Researcher: The target is the anti-sigma factor antagonist from Anaerosporomusa subterranea: MNGNLRVEGEQVVLTVGGDFQGRNAADVRDALIECLQNGHHSIVVDLTDVSAINATGLGVLISIQQRLESLDGKLSLQGVNNSLKQVFERTRLCQTFGI

The starting nanobody, numbered sequentially, is: QVQLVESGGGLVQAGGSLRLSCAASGFTSSINIMHWYRQAPGKEREWVAAILIGIGSTHYADSVKGRFTISRDNAKNTVYLQMNSLKPEDTAVYYCNVTLLDDDGELYDYWGQGTQVTVSS

Modeller: Every structure here is a model, and every effect on binding is predicted from it rather than measured.

Researcher: What do S29G in CDR1 and I55L in CDR2 do in the first round?

Modeller: Predicted binding is essentially unchanged, so the starting design remains the parent. G29 only grazes target A55. Leucine, similar in bulk to isoleucine, still lies against target I62 and Q66, though it loses Q65.

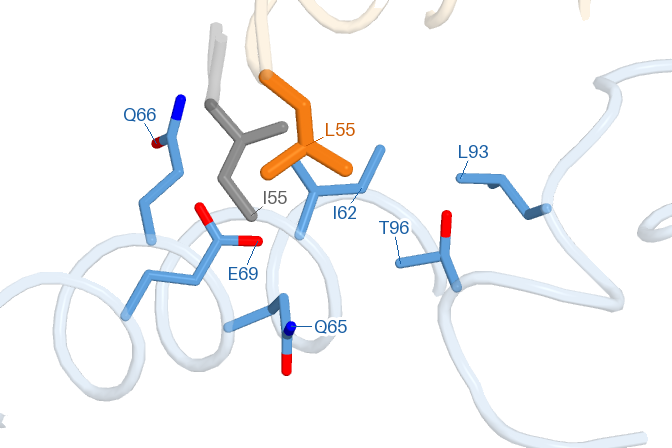
I55L near target I62, Q65 and Q66, with the old side chain gray, the new one orange and target residues blue. These views use one predicted model apiece and draw its polar contacts as dashes; some don't hold up in repeat predictions, and the text doesn't count them.

Researcher: And I55V with S57R, both in CDR2?

Modeller: They perform about like the parent in silico and are set aside. R57 forms a salt bridge with target E69, but the shorter V55 retains only target Q66, and binder Y37 and G54 lose hydrogen bonds to target R92 and Q66. Gains and losses may cancel.

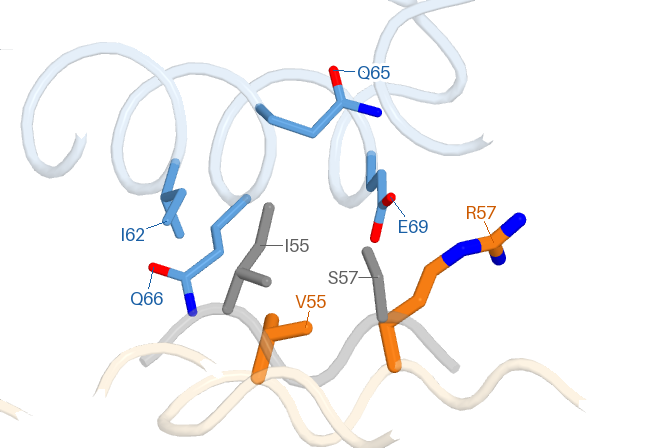
I55V and S57R near target I62, Q66 and E69.

Researcher: What about G54H in CDR2 with L107Q in CDR3?

Modeller: That is a far poorer predicted binder, with no reliable docking. In the parent, G54's backbone hydrogen-bonds to target Q66, and L107 rests against target V87 and R90. Histidine might crowd the loop, or polar glutamine might suit that surface badly.

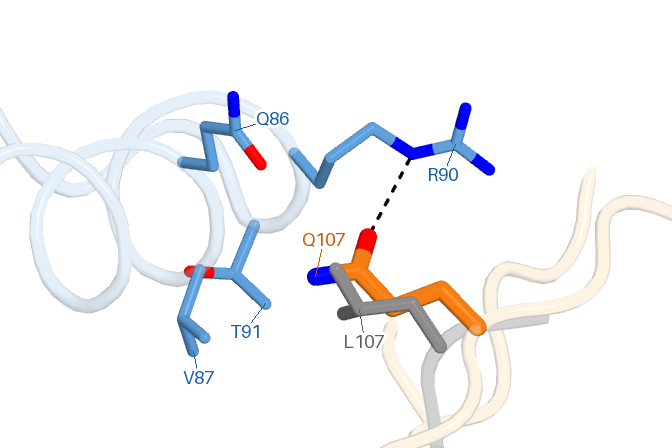
L107Q near target V87 and R90.

Researcher: How does S30G in CDR1 fare alone?

Modeller: It outperforms the parent in silico and replaces it. Serine had no consistent contact, and glycine merely brushes target A55. However, binder I31 now meets A55 and L52 meets target I62, while some contacts fade, including G54's hydrogen bond. Glycine's flexibility may let the loops settle differently.

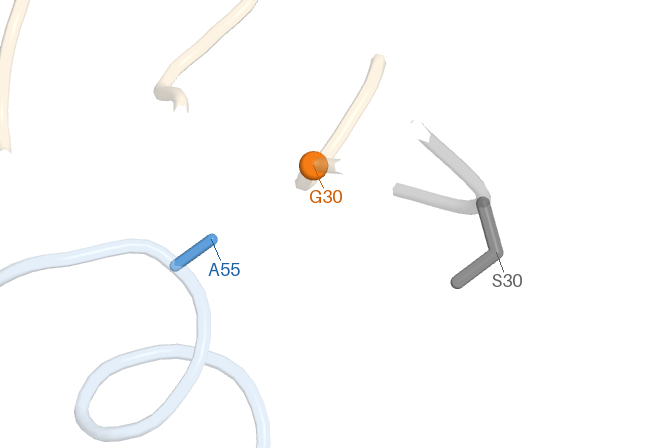
S30G near target A55, with the old binder overlaid on the new pose.

Researcher: Next, I31V and L107F?

Modeller: Predicted stability holds level, and the parent stays. V31 preserves the contacts with target A55 and L58. F107 keeps target V87 and R90 and adds T91, although binder L101 loses V87. Both sites seem to accept these hydrophobic replacements.

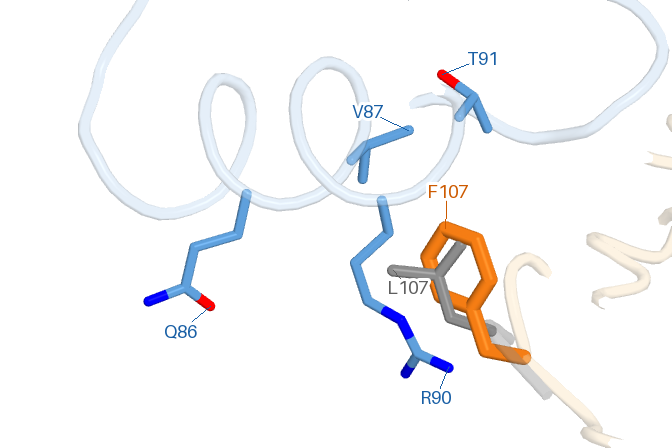
L107F near target V87, R90 and T91.

Researcher: What happens with G30V and, in CDR3, L101A?

Modeller: They are predicted to destabilize the complex severely, leaving its arrangement uncertain. The parent's L101 spans target N54, A55, L58 and V87, a largely hydrophobic patch that alanine probably cannot fill. Valine at 30 could also restrict CDR1.

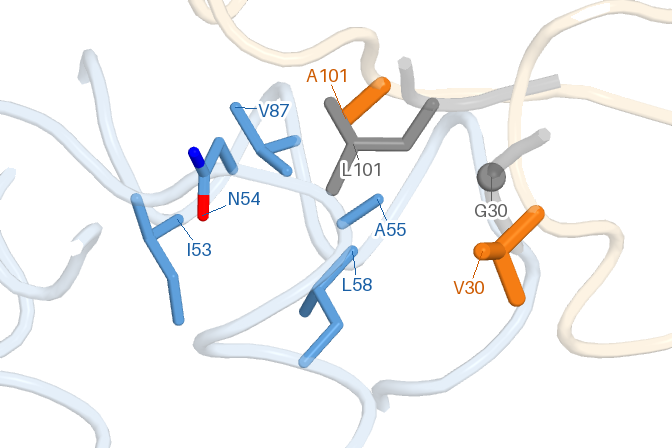
L101A and G30V near target N54, A55, L58 and V87.

Researcher: And L52Y in CDR2 with L107G?

Modeller: This pair underperforms badly in silico and cannot be placed with confidence. L52 lay against target I62 and L93, where tyrosine may be too bulky. Glycine removes the side chain covering target V87 and R90. Either could be responsible.

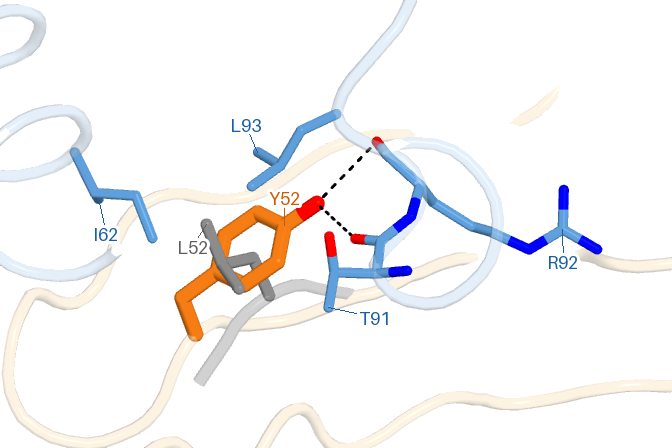
L52Y near target I62 and L93.

Researcher: What if S57R is paired with D104E in CDR3?

Modeller: The result is a better predicted binder and becomes the parent. Serine made no lasting contact, whereas the long, positive arginine reaches target E69 for a salt bridge. E104 skims target N54, as aspartate did. The bridge is a plausible cause, but neither substitution is isolated.

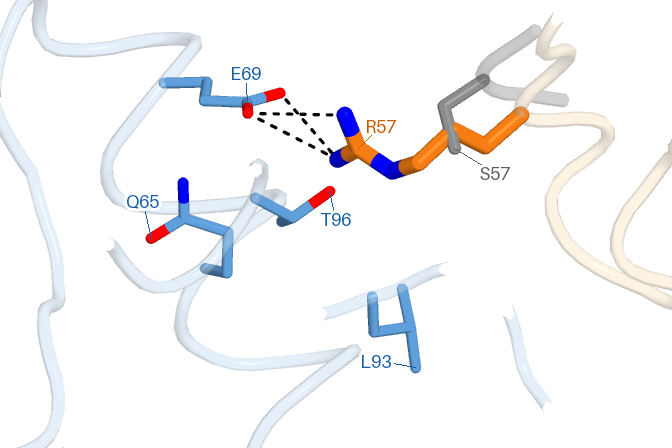
S57R near target E69, L93 and T96.

Researcher: How about I31T with R57M?

Modeller: The variant underperforms in silico and is dropped. Uncharged methionine gives up the bridge to target E69 and only brushes Q66, L93 and T96. The smaller, more polar T31 keeps target L58 but loses A55. Both losses may matter.

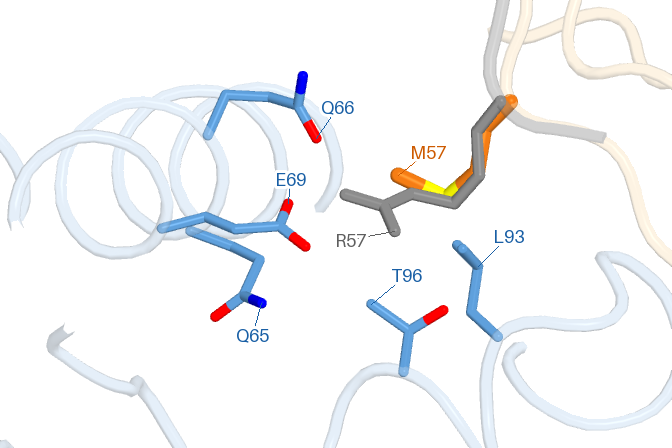
R57M near target Q66, E69, L93 and T96.

Researcher: And I31A by itself?

Modeller: It is a much poorer predicted binder. Alanine hardly reaches target A55 and L58, and binder Y37 loses its hydrogen bond to target R92. This single substitution suggests that position 31 needs enough hydrophobic bulk to meet that helix.

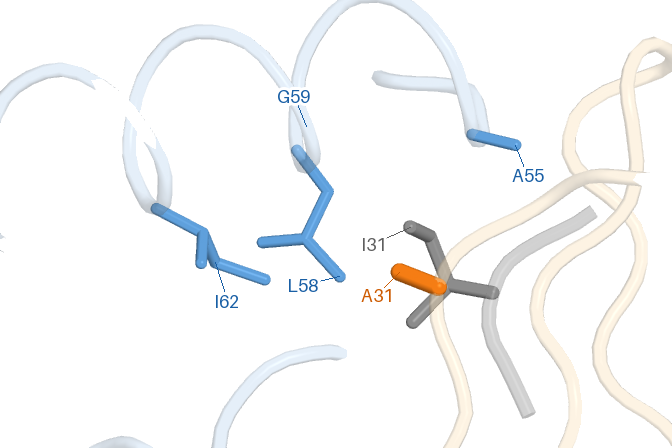
I31A near target A55 and L58.

Researcher: What comes of I55H, E104Q and G105N?

Modeller: Together they are predicted to destabilize the complex, so the parent stands. H55 adds a hydrogen bond to target Q66, and N105 bonds to target Q21 and the N54 backbone. Meanwhile Q104 leaves N54, and binder L101 loses target V87. New hydrogen bonds may not repay the cost of displacing water and losing hydrophobic contact.

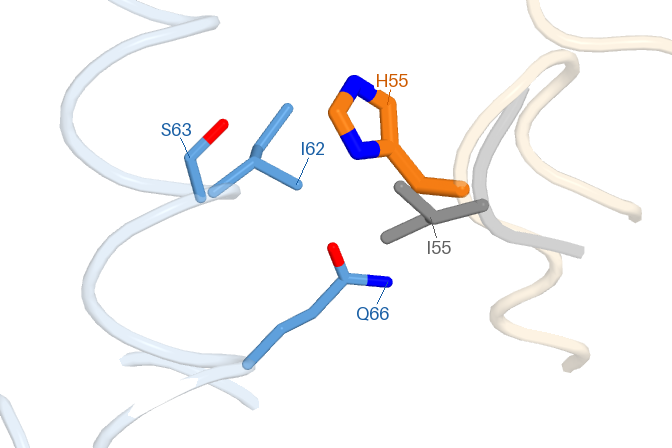
I55H near target I62 and Q66.

Researcher: And I55Q with L107D?

Modeller: They underperform heavily in silico, with no dependable pose. I55 sat against target I62 and Q66, and L107 against V87 and R90. Aspartate could in principle pair with R90, but a charge beside V87 is probably costly. Glutamine's share is unknown.

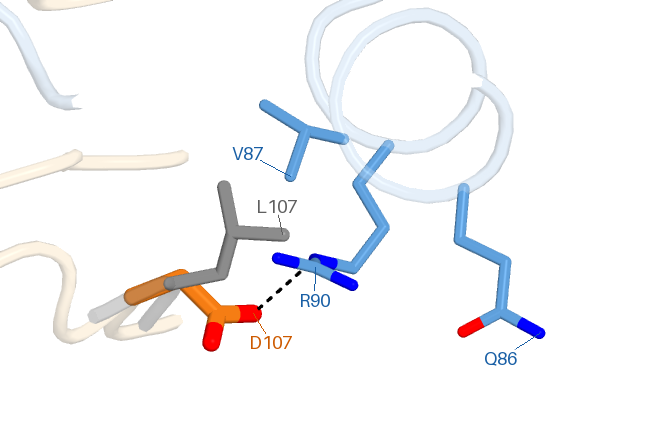
L107D near target V87 and R90.

Researcher: What about I31F and I33S in CDR1, plus I55S?

Modeller: That gives a poorer predicted binder, which is not kept. F31 loses target A55 and L58, perhaps because the ring fits badly. S33 trades side-chain packing against target T91 for a hydrogen bond to its backbone. S55 loses target I62 and scarcely reaches Q66 and E69. New hydrogen bonds elsewhere apparently fail to compensate.

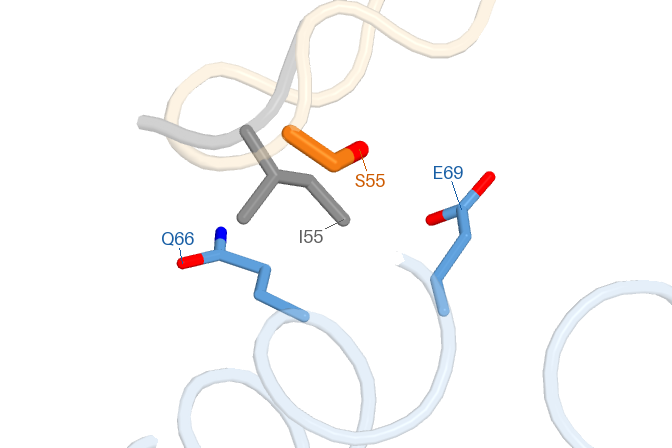
I55S near target Q66 and E69, with the old binder overlaid on the new pose.

Researcher: How does I55V do alongside L100N in CDR3?

Modeller: The pair is predicted to stabilize the complex and is carried forward. V55 keeps isoleucine's contacts with target I62 and Q66, and neither residue at 100 engages the target consistently. The contacts don't explain this gain.

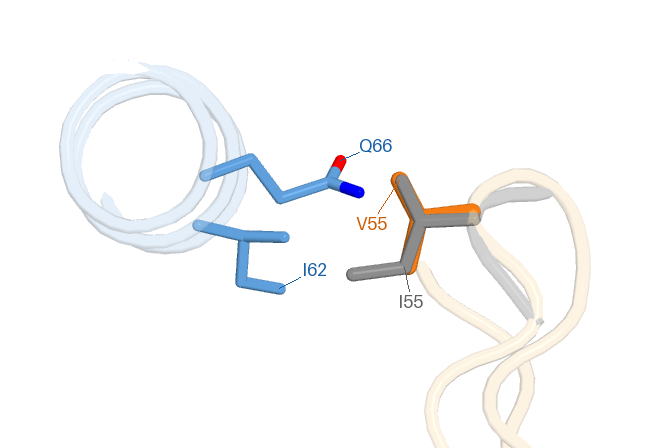
I55V near target I62 and Q66.

Researcher: Next, L101Q and L107I?

Modeller: They underperform by a wide margin in silico, and the binder's placement becomes unreliable. Both leucines touched target V87, with L101 also covering N54, A55 and L58. Glutamine's polar amide probably suits that patch poorly, though isoleucine may contribute.

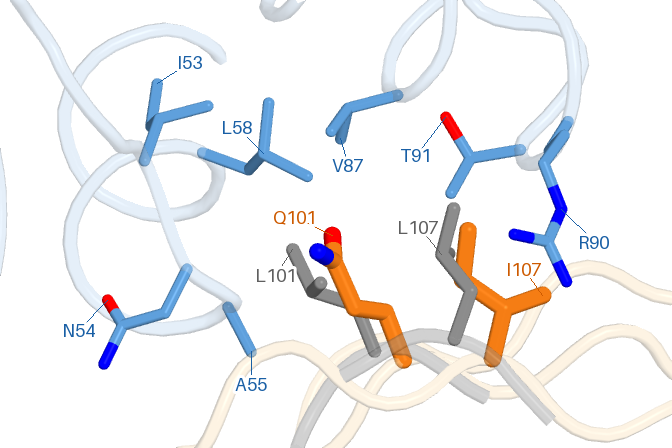
L101Q and L107I near target A55, L58, V87 and R90.

Researcher: And L107I with Y108I instead?

Modeller: This is also a poorer predicted binder, though less drastically, and the parent stays. I107 still meets target V87 and R90, while I108 loses tyrosine's faint contact with R90. Since I107 permits docking here, L101Q probably drove the previous round's collapse.

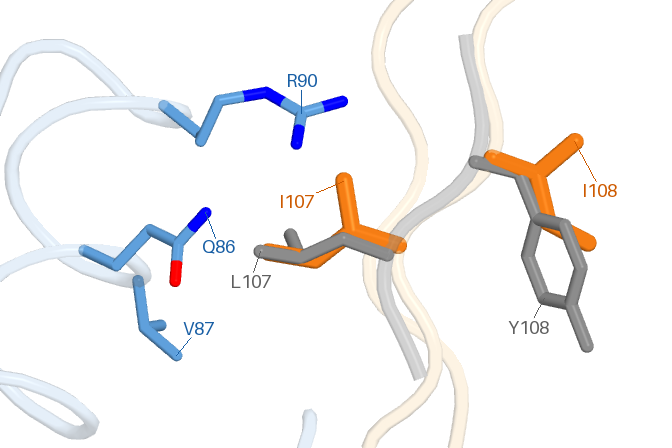
L107I and Y108I near target V87 and R90.

Researcher: What do D102I and G105W do in CDR3?

Modeller: They are predicted to destabilize the complex greatly, and no trustworthy pose emerges. D102 made a backbone-to-backbone hydrogen bond with target A55, and G105 sat lightly against target I53 and N54. Isoleucine could distort the loop, or tryptophan could lack room.

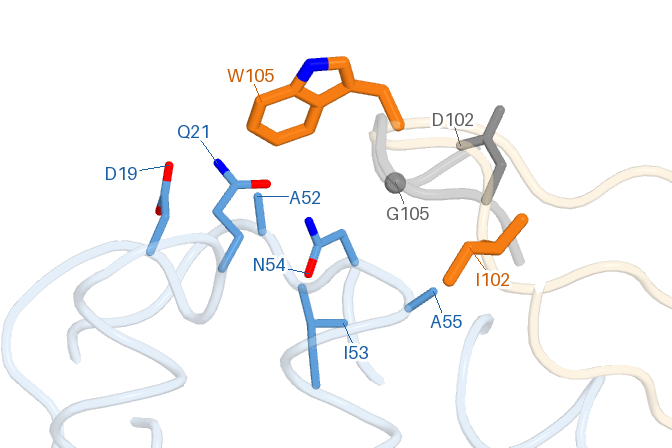
G105W and D102I near target I53, N54 and A55, with the variant overlaid on the parent's pose.

Researcher: And M34V in CDR1 with L52D and G105A?

Modeller: The combination outperforms the parent in silico and is kept. Alanine's methyl group settles against target N54, which glycine only grazed. Position 34 stays out of contact, D52 retains just a light touch on target I62, and binder I31 loses I62. A105 may help, but the credit cannot be divided.

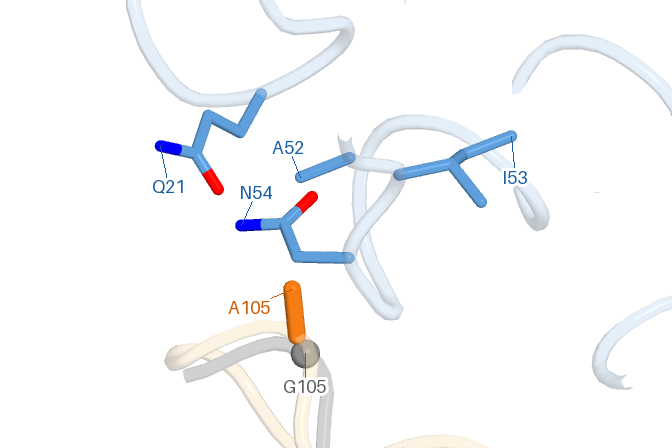
G105A near target I53 and N54.

Researcher: Which design is best overall?

Modeller: That last one, a far better predicted binder than the start, with a confidently modelled interface. It carries S30G, M34V, L52D, I55V, S57R, L100N, D104E and G105A: QVQLVESGGGLVQAGGSLRLSCAASGFTSGINIVHWYRQAPGKEREWVAAIDIGVGRTHYADSVKGRFTISRDNAKNTVYLQMNSLKPEDTAVYYCNVTNLDDEAELYDYWGQGTQVTVSS

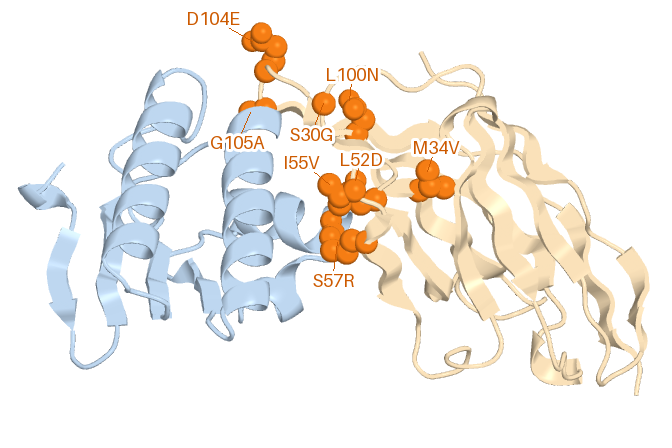
The final complex, with the target pale blue, the binder pale orange and side chains that differ from the start as orange spheres.

Researcher: What does this target want from a binder?

Modeller: The predictions favor medium-sized hydrophobic side chains on its helices: isoleucine or valine at binder 31 against target A55 and L58, leucine at 101 across A55, L58 and V87, and leucine or phenylalanine at 107 against V87 and R90. Binder I33 adds contact with target T91.

Polar contacts surround these. The backbones of binder D102 and D103 bond to target A55 and N54, binder D109 pairs with target R90, and binder H35, W47 and H59 meet target R92. Arginine appears to suit binder 57, although in the final model it engages the target's T91 backbone and L93 rather than E69. Small residues are favored at binder 30 and 105.

The predictions argue against alanine at 31 and, less certainly because the substitutions came in combinations, against small or polar residues at 101 and 107, a bulky ring at 31 or 105, and trading hydrophobic packing for extra hydrogen bonds.